The starting design is a minibinder of 65 residues, modelled against a START-like domain-containing protein from Bacteroidales.

Target sequence: MTKEKFHIEYDMRNTPVAMLWSYISTAYGLKEWFADNARQTGKEVVLDWNGVEQTVQIVAIRTDKFVRYHWAEENDKSYFELRISQSELTDGTMLTVTDFAEPDDVEEAKDLWNYQIETLQRILGCV

Starting binder: MLRLVKSKKAGKDNEAEVFNMMLAKLQSLTEKGFDVELRVNEDTNTTSIFAEVDDEDEYLEVLAQ

Here is the predicted structure of the unmutated complex.
């Protein structure tokens, strides 16, 4: 099964890098915007939406820069990645999402990311 | 260029312990100013730390930590 890699860039305004990092790289942060609940054991984060659990595994980390997660139920090498950078145009904080989806599902996946990142932006006060 | 600094293979019963130890090492190296990246290879159950280094002297410095 061949998935398409895609990227979405979000403007996080003047959010401090360390604050954004804590929300994207920890179960404590992820449960505020990404899932209803989250708990971590080693590389595994068990995410909960309305009592339905799904597990992601951390596959790469560079502190304050990016974290990469693999859905444990997927039998391929796909992942999603949350990457922090500084905008050269605004000197503000940027968040880049990288994800994989079937070509026919890419637009739906982007819509879901937009919805979830909007929640994170509201929490951080950057809307 | 990323170069290998440390690698640890986990067994069935200590996967979380190995990961947590390597994550602590990653944080320690980051605090010392090194540009380091942790990677997990699920096929081999191995957690590794790589460092972005410019030359051999920088590489030897990170290895000495």
């Amino acid at each position: 099964m061949t998935k398409e890699k895609f990227h979405i860039e979000y403007d996080m305004r003047n959010t401090p890098v360390a604050m954004l990092w804590s929300y994207i790289s920890t179960a404590y942060g992820l449960k505020e915007w990404f899932a209803d609940n989250a708990r971590q054991t080693g590389k595994e984060v068990v995410l909960d939406w309305n009592g339905v659990e799904q597990t992601v595994q951390i596959v790469a980390i560079r502190t304050d820069k990016f974290v990469r997660y693999h859905w444990a139920e997927e039998n391929d090498k796909s992942y999603f990645e949350l990457r922090i950078s500084q905008s050269e145009l605004t000197d503000g904080t940027m968040l880049t999402v990288t994800d994989f989806a079937e070509p026919d599902d890419v637009e739906e996946a982007k819509d879901l990311w937009n919805y979830q990142i909007e929640t994170l932006q509201r929490i951080l006060g950057c809307v | 260029m990323l170069r290998l600094v440390k690698s640890k293979k986990a067994g069935k019963d200590n996967e979380a312990e190995v990961f947590n130890m390597m994550l602590a090492k990653l944080q320690s190296l980051t605090e010392k100013g090194f540009d380091v990246e942790l990677r997990v290879n699920e096929d081999t159950n191995t957690t590794s730390i790589f460092a972005e280094v410019d030359d051999e002297d920088e590489y030897l410095e990170v290895l000495a930590q």

The binder's second strand pairs with a target strand through backbone hydrogen bonds, Leu38 to target Ile61 and Val40 to target Val59. Its first helix rests Ala16, Phe19, Leu26 and Thr30 on the adjoining surface. Binder Asp35, Glu37 and Glu52 form salt bridges with target Arg62, and binder Asp43 with target Lys77.

None of these binders has been made or assayed, so every structure and binding effect is a prediction. All mutations are in the binder, and each variant is built from and compared with the parent sequence, the best design at that point.

The first variant is p.Glu37Leu/p.Arg39Gln, both on the second strand. Glu37 bridges to target Arg62 and packs on Phe66, while Arg39 only grazes target Val59 and Ala60. The pair is predicted to bind better and becomes the parent sequence. Leu37 keeps the Phe66 contact without the salt bridge, and Gln39 remains peripheral. Leucine may suit the aromatic ring, or removing arginine may help near a basic surface; the two effects cannot be separated.

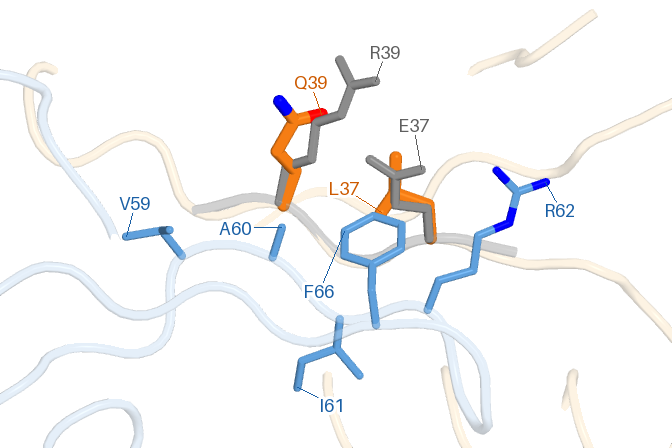
Mutations p.Glu37Leu/p.Arg39Gln beside target Val59 to Arg62 and Phe66, with old side chains gray, new ones orange and target residues blue. Throughout, dashed lines are the polar contacts of just the one model drawn; the text counts only contacts that most of the models share.

In p.Leu23Phe/p.Leu38Ile/p.Asp43Leu, helix residue Leu23 brushes target Ile61, Leu38 pairs with its backbone, and loop residue Asp43 bridges to target Lys77. Predicted binding is far worse. Phe23 and Ile38 both pack on Ile61, but binder Leu26 loses it, and Leu43 finds no stable partner. Binder Leu37 shifts from target Phe66 to Arg62, which loses its bridge to binder Glu52. Crowding and lost charge pairs may both contribute.

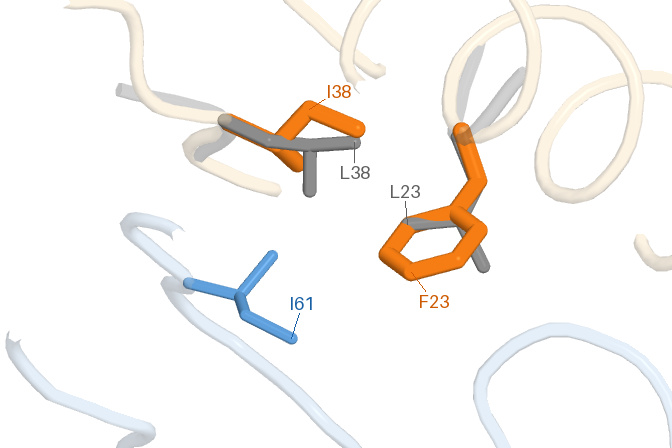
Mutations p.Leu23Phe/p.Leu38Ile around target Ile61.

The variant p.Val36Leu/p.Leu38Phe/p.Glu42Met changes Val36, which skims target Ile61 to Thr63, the strand-pairing Leu38, and loop residue Glu42, which in the parent sequence packs and forms a salt bridge with target Lys43. It underperforms badly in silico. Phe38 adds packing on target Ile61 and Met42 spreads over target Lys43, Gln57 and Val59, yet binder Ala16 and Leu37 lose target Thr41 and Phe66. The added bulk may unsettle the overall fit.

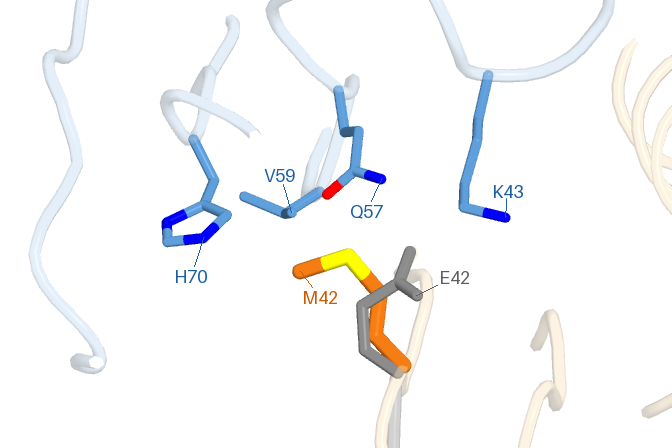
Mutation p.Glu42Met with target Lys43, Gln57, Val59 and His70.

With p.Glu42Gln/p.Glu52Lys, two acids are replaced: the partner of target Lys43 and a third-strand partner of target Arg62. The combination is predicted to be severely damaging, and no reliable binding mode emerges. Neither salt bridge is possible now, and a lysine near Arg62 would plausibly be repelled.

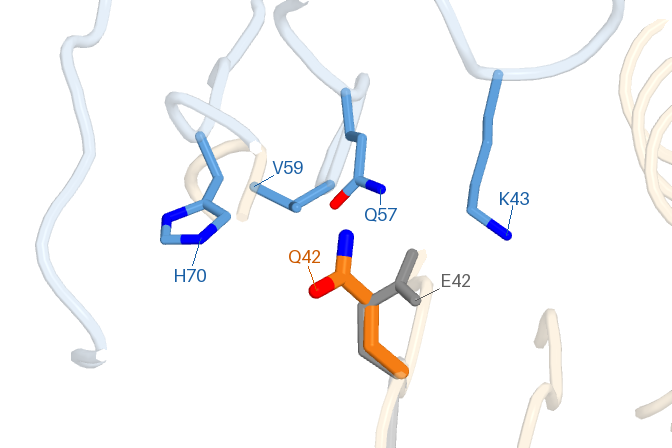
Mutation p.Glu42Gln, laid onto the parent's pose, near target Lys43, Gln57, Val59 and His70.

In p.Phe19Trp/p.Leu26Phe/p.Glu42Leu, Phe19 starts out against target Gly42, Lys43 and Ile58, Leu26 against target Ile61, and Glu42 against target Lys43. These mutations are predicted to be tolerated, with binding about unchanged, and the parent sequence is kept. Trp19 retains its neighbors, reaches target Ile61 and hydrogen-bonds to the target Gly42 backbone. Phe26 stays on Ile61, and Leu42 covers target Gln57, Val59 and His70. The loss of Glu42's salt bridge and of binder Ala16's contact with target Thr41 may offset these additions.

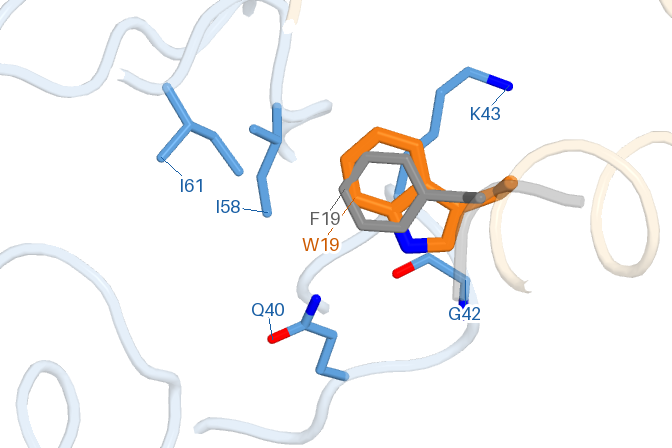
Mutation p.Phe19Trp among target Gln40, Gly42, Lys43, Ile58 and Ile61.

The pair p.Val40Met/p.Glu42Gln alters Val40, which packs on target Lys43 and Val59 and pairs with the Val59 backbone, along with Lys43's partner Glu42. It is predicted to bind more weakly. Met40 preserves valine's contacts, while Gln42 trades Lys43 for a hydrogen bond to target Gln57. That may be a poor exchange, and methionine also favors strands less than valine does.

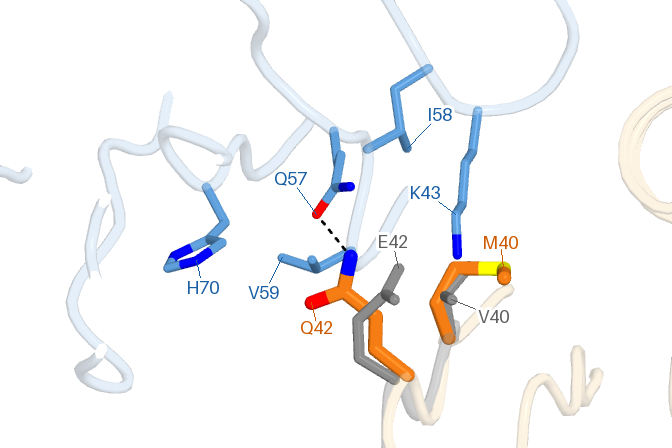
Mutations p.Val40Met/p.Glu42Gln beside target Lys43, Gln57, Val59 and His70.

In p.Asn20Met/p.Thr30Leu/p.Gln39Ile, helix residues Asn20 and Thr30 respectively graze target Gly42 and pack on target Thr63, and Gln39 lies lightly over target Val59 and Ala60. The variant is predicted to bind much worse, and its placement is uncertain. All three mutations make polar positions hydrophobic, but the modest original contacts do not explain so large a drop.

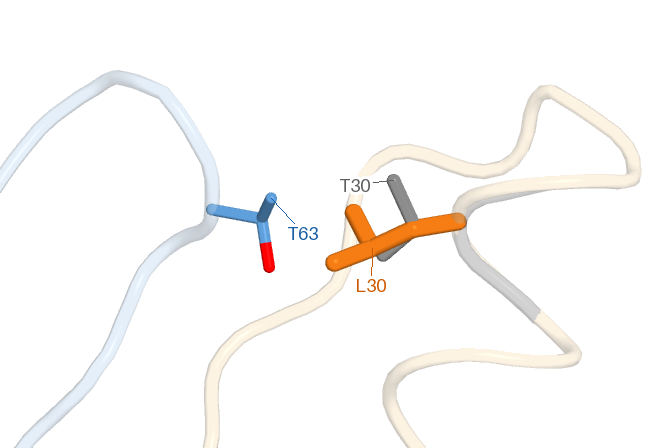
Mutation p.Thr30Leu, superposed on the parent's pose, next to target Thr63.

The variant p.Leu38Ile/p.Val40Lys/p.Asp43Lys replaces both residues that pair with target Ile61 and Val59, plus the acid facing target Lys77. Computed binding is far weaker, with no dependable docked structure. The new lysines would sit near target Lys43 and Lys77, so charge repulsion is a likely contributor.

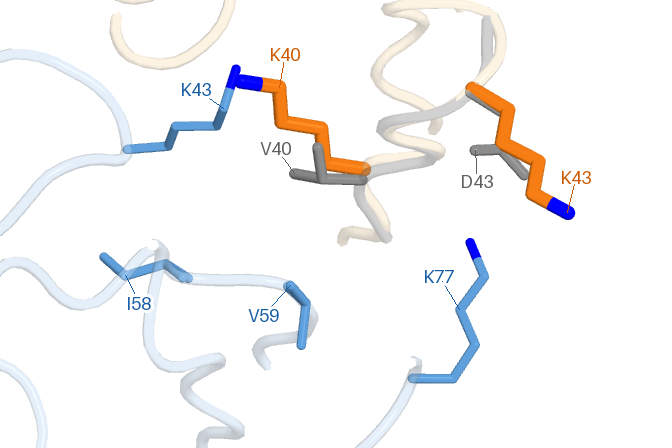
Mutations p.Val40Lys/p.Asp43Lys, laid onto the parent's pose, with target Lys43, Ile58, Val59 and Lys77.

In p.Asp35Glu/p.Leu38Lys, the original residues supply a salt bridge to target Arg62 and backbone pairing with target Ile61. This pair is predicted to be highly damaging, and the model cannot place it with confidence. Glu35 keeps its charge, so suspicion leans toward Lys38, which would put a charge in nonpolar surroundings, although neither mutation is tried alone.

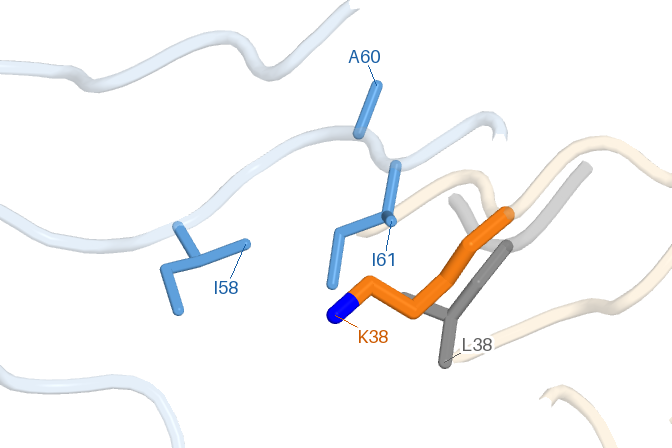
Mutation p.Leu38Lys, overlaid on the parent's pose, near target Ile58, Ala60 and Ile61.

The variant p.Leu23Gln/p.Leu26Asn/p.Leu37His exchanges three leucines: Leu23 and Leu26, in light and firmer contact with target Ile61, and Leu37 on target Phe66. It underperforms by a wide margin in silico and yields no trustworthy complex. Polar side chains would cover Ile61 poorly and might also loosen the binder's own core.

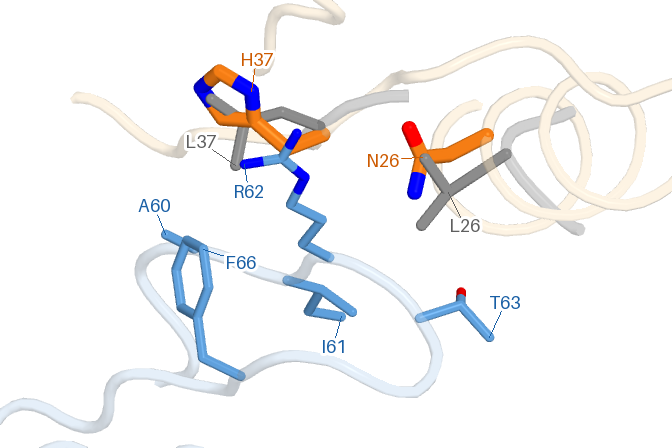
Mutations p.Leu26Asn/p.Leu37His with target Ala60 to Thr63 and Phe66.

For p.Ala16Thr/p.Thr30Leu/p.Glu52Thr, the contacts at stake are with target Thr41, Thr63 and Arg62, respectively. Binding is predicted to be much weaker, and the docking is unresolved. Position 52 again loses its acid, but p.Thr30Leu also recurs and threonine is less suited to a helix than alanine, so the cause remains open.

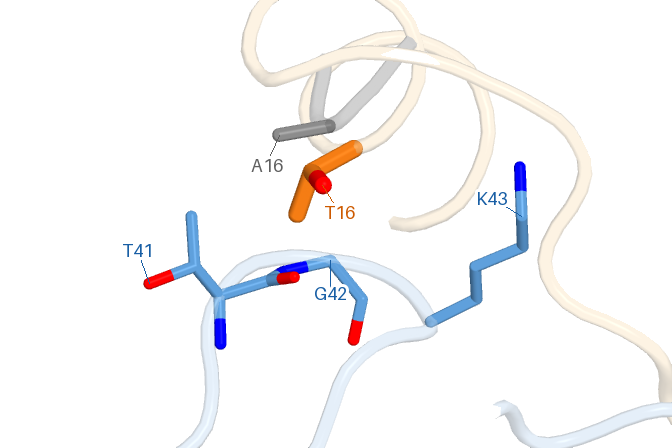
Mutation p.Ala16Thr, laid onto the parent's pose, beside target Thr41, Gly42 and Lys43.

In p.Glu15Met/p.Leu26Tyr/p.Glu42Ala, helix residue Glu15 and loop residue Glu42 both bridge to target Lys43 in the parent sequence, while Leu26 packs on target Ile61. The variant is predicted to bind far worse, without a credible pose. Lys43 is deprived of both acids, alanine offers little packing in return, and tyrosine's hydroxyl may fit poorly near Ile61.

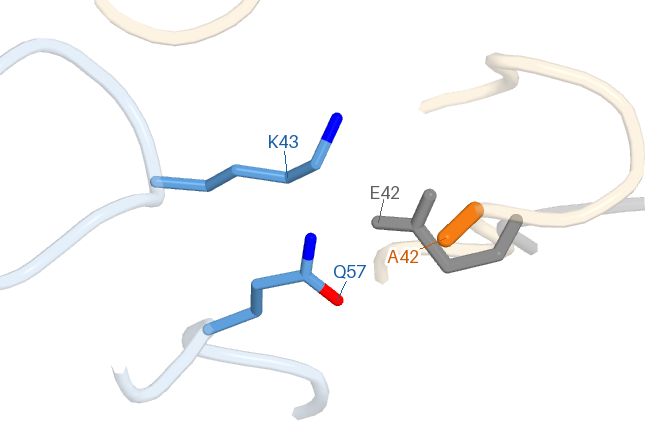
Mutation p.Glu42Ala, superposed on the parent's pose, with target Lys43 and Gln57.

The pair p.Ala16His/p.Leu38Val changes the small residue against target Thr41 and the strand residue paired with target Ile61. It falls far behind the parent sequence in silico. His16 hydrogen-bonds to the Thr41 backbone and packs on target Thr41 and Gly42. Val38 keeps the pairing and, with binder Leu23, packs on Ile61, while binder Leu37 slides from target Phe66 to Arg62. These contacts do not explain the decline, though that slide suggests an altered fit.

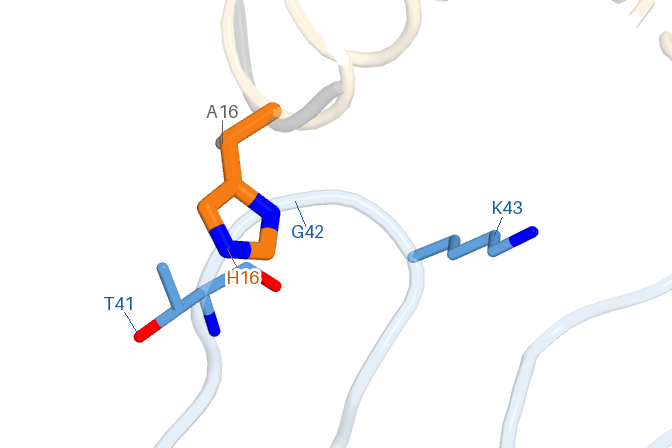
Mutation p.Ala16His against target Thr41, Gly42 and Lys43.

With p.Glu15Ser/p.Val36Ala/p.Leu37Ala, three side chains shrink: Glu15, bridged to target Lys43, Val36, skimming target Ile61 to Thr63, and Leu37, on target Phe66. Predicted binding is worse. Ser15 scarcely reaches Lys43, Ala36 stays marginal, and Ala37 contacts target Arg62 instead of Phe66. Losing both a salt bridge and cover for the aromatic ring probably accounts for the cost.

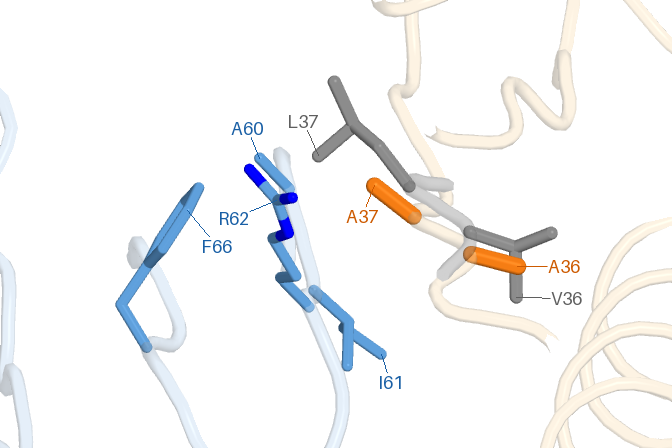
Mutations p.Val36Ala/p.Leu37Ala beside target Ala60, Ile61, Arg62 and Phe66.

The variant p.Glu15Asn/p.Phe19Leu/p.Leu37Arg replaces the helix's acid at target Lys43, its ring on target Gly42, Lys43 and Ile58, and the strand's contact with target Phe66. It is predicted to be strongly damaging, and no convincing arrangement is found. Arg37 would bring positive charge close to target Arg62, possibly compounding a lost salt bridge and reduced packing.

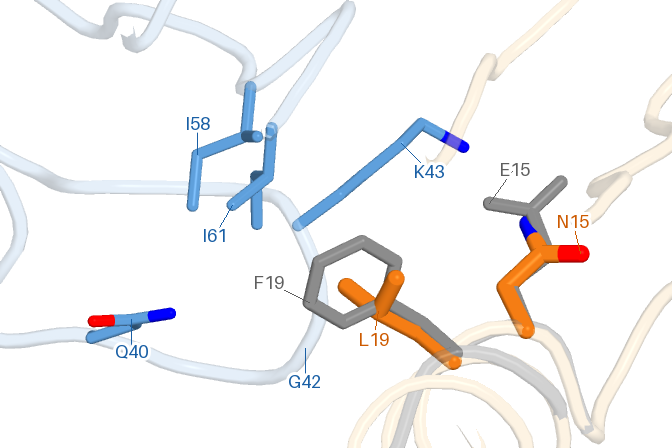
Mutations p.Glu15Asn/p.Phe19Leu, laid onto the parent's pose, near target Gly42, Lys43, Ile58 and Ile61.

In p.Phe19Leu/p.Asp35Gln, the same ring over target Gly42, Lys43 and Ile58 is exchanged together with an acid bridged to target Arg62. The pair is predicted to bind far more weakly, and its position on the target is in doubt. Leucine may underfill a site that accepts phenylalanine or tryptophan, and neutral glutamine cannot form the salt bridge.

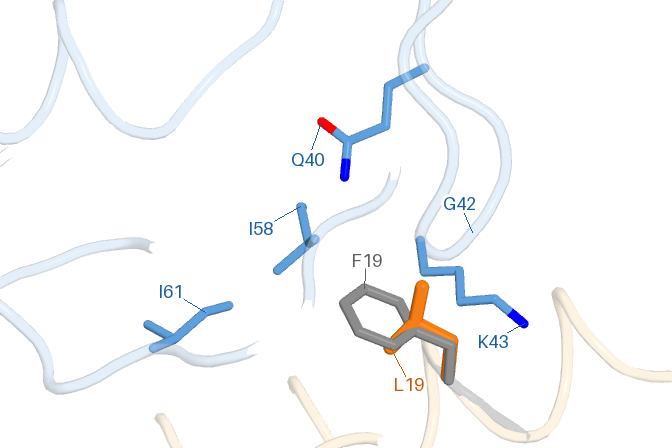
Mutation p.Phe19Leu, overlaid on the parent's pose, among target Gly42, Lys43, Ile58 and Ile61.

In p.Lys6Leu/p.Leu37Glu/p.Glu42Leu, first-strand Lys6 has no lasting target contact, Leu37 packs on target Phe66, and Glu42 bridges to target Lys43. The variant is predicted to bind more tightly and becomes the parent sequence. Leu6 makes no stable contact either. The restored Glu37 packs on target Arg62 and Phe66 and regains its salt bridge, while Leu42 covers target Lys43, Gln57, Val59 and His70. Broader packing and the recovered charge pair plausibly help, but Leu42 also appeared in a variant with no net gain, and no mutation can be credited alone.

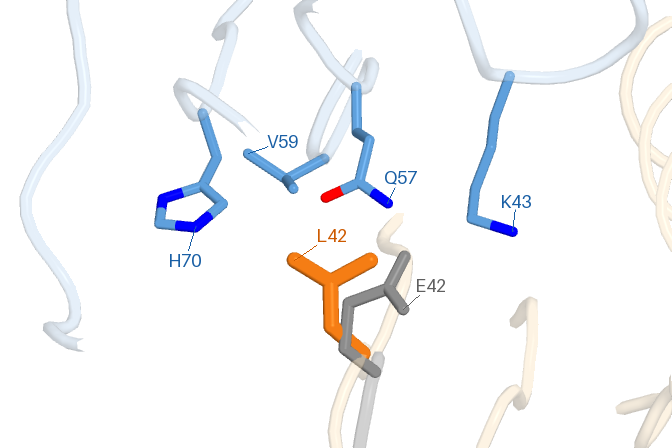
Mutation p.Glu42Leu against target Lys43, Gln57, Val59 and His70.

This variant is the best overall. It differs from the start by p.Lys6Leu/p.Arg39Gln/p.Glu42Leu and is predicted to bind far better, with a confidently modelled interface.

Final binder: MLRLVLSKKAGKDNEAEVFNMMLAKLQSLTEKGFDVELQVNLDTNTTSIFAEVDDEDEYLEVLAQ

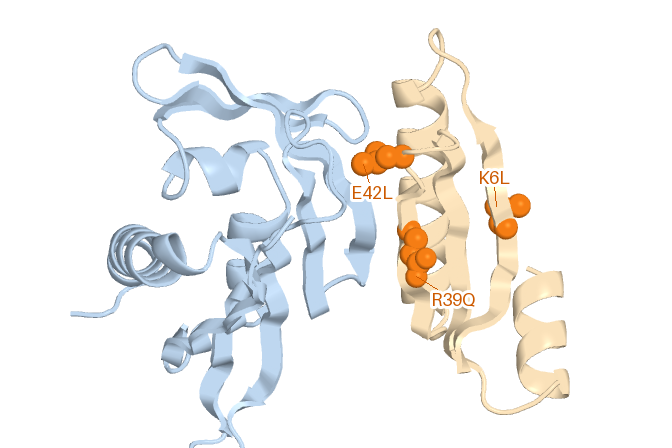
The whole final complex, with the target pale blue, the binder pale orange and side chains that differ from the start as orange spheres.

Since mutations always come in groups, the preferences at single positions are inferences. The predictions favor a binder strand paired with target Val59 and Ile61, with valine at 40 and leucine at 38; every variant replacing Leu38 does much worse, even when it adds packing. On the binder's helix, they favor a small residue at 16 against target Thr41, an aromatic ring at 19 over target Gly42, Lys43 and Ile58, and a hydrophobic residue at 26 on target Ile61. Binder position 37 appears to need enough length to reach target Phe66, as leucine and glutamate have, and leucine at 42 suits the patch around target Val59 and His70.

Around this core, the predictions favor binder acids facing the target's basic residues: Asp35, Glu37 and Glu52 at Arg62, Asp43 at Lys77, and Glu15 at Lys43, although Glu15 also lies near the like-charged target Glu44. They disfavor positive charges near those basic residues, polar side chains against target Ile61, and extra bulk that gains a local contact while displacing others.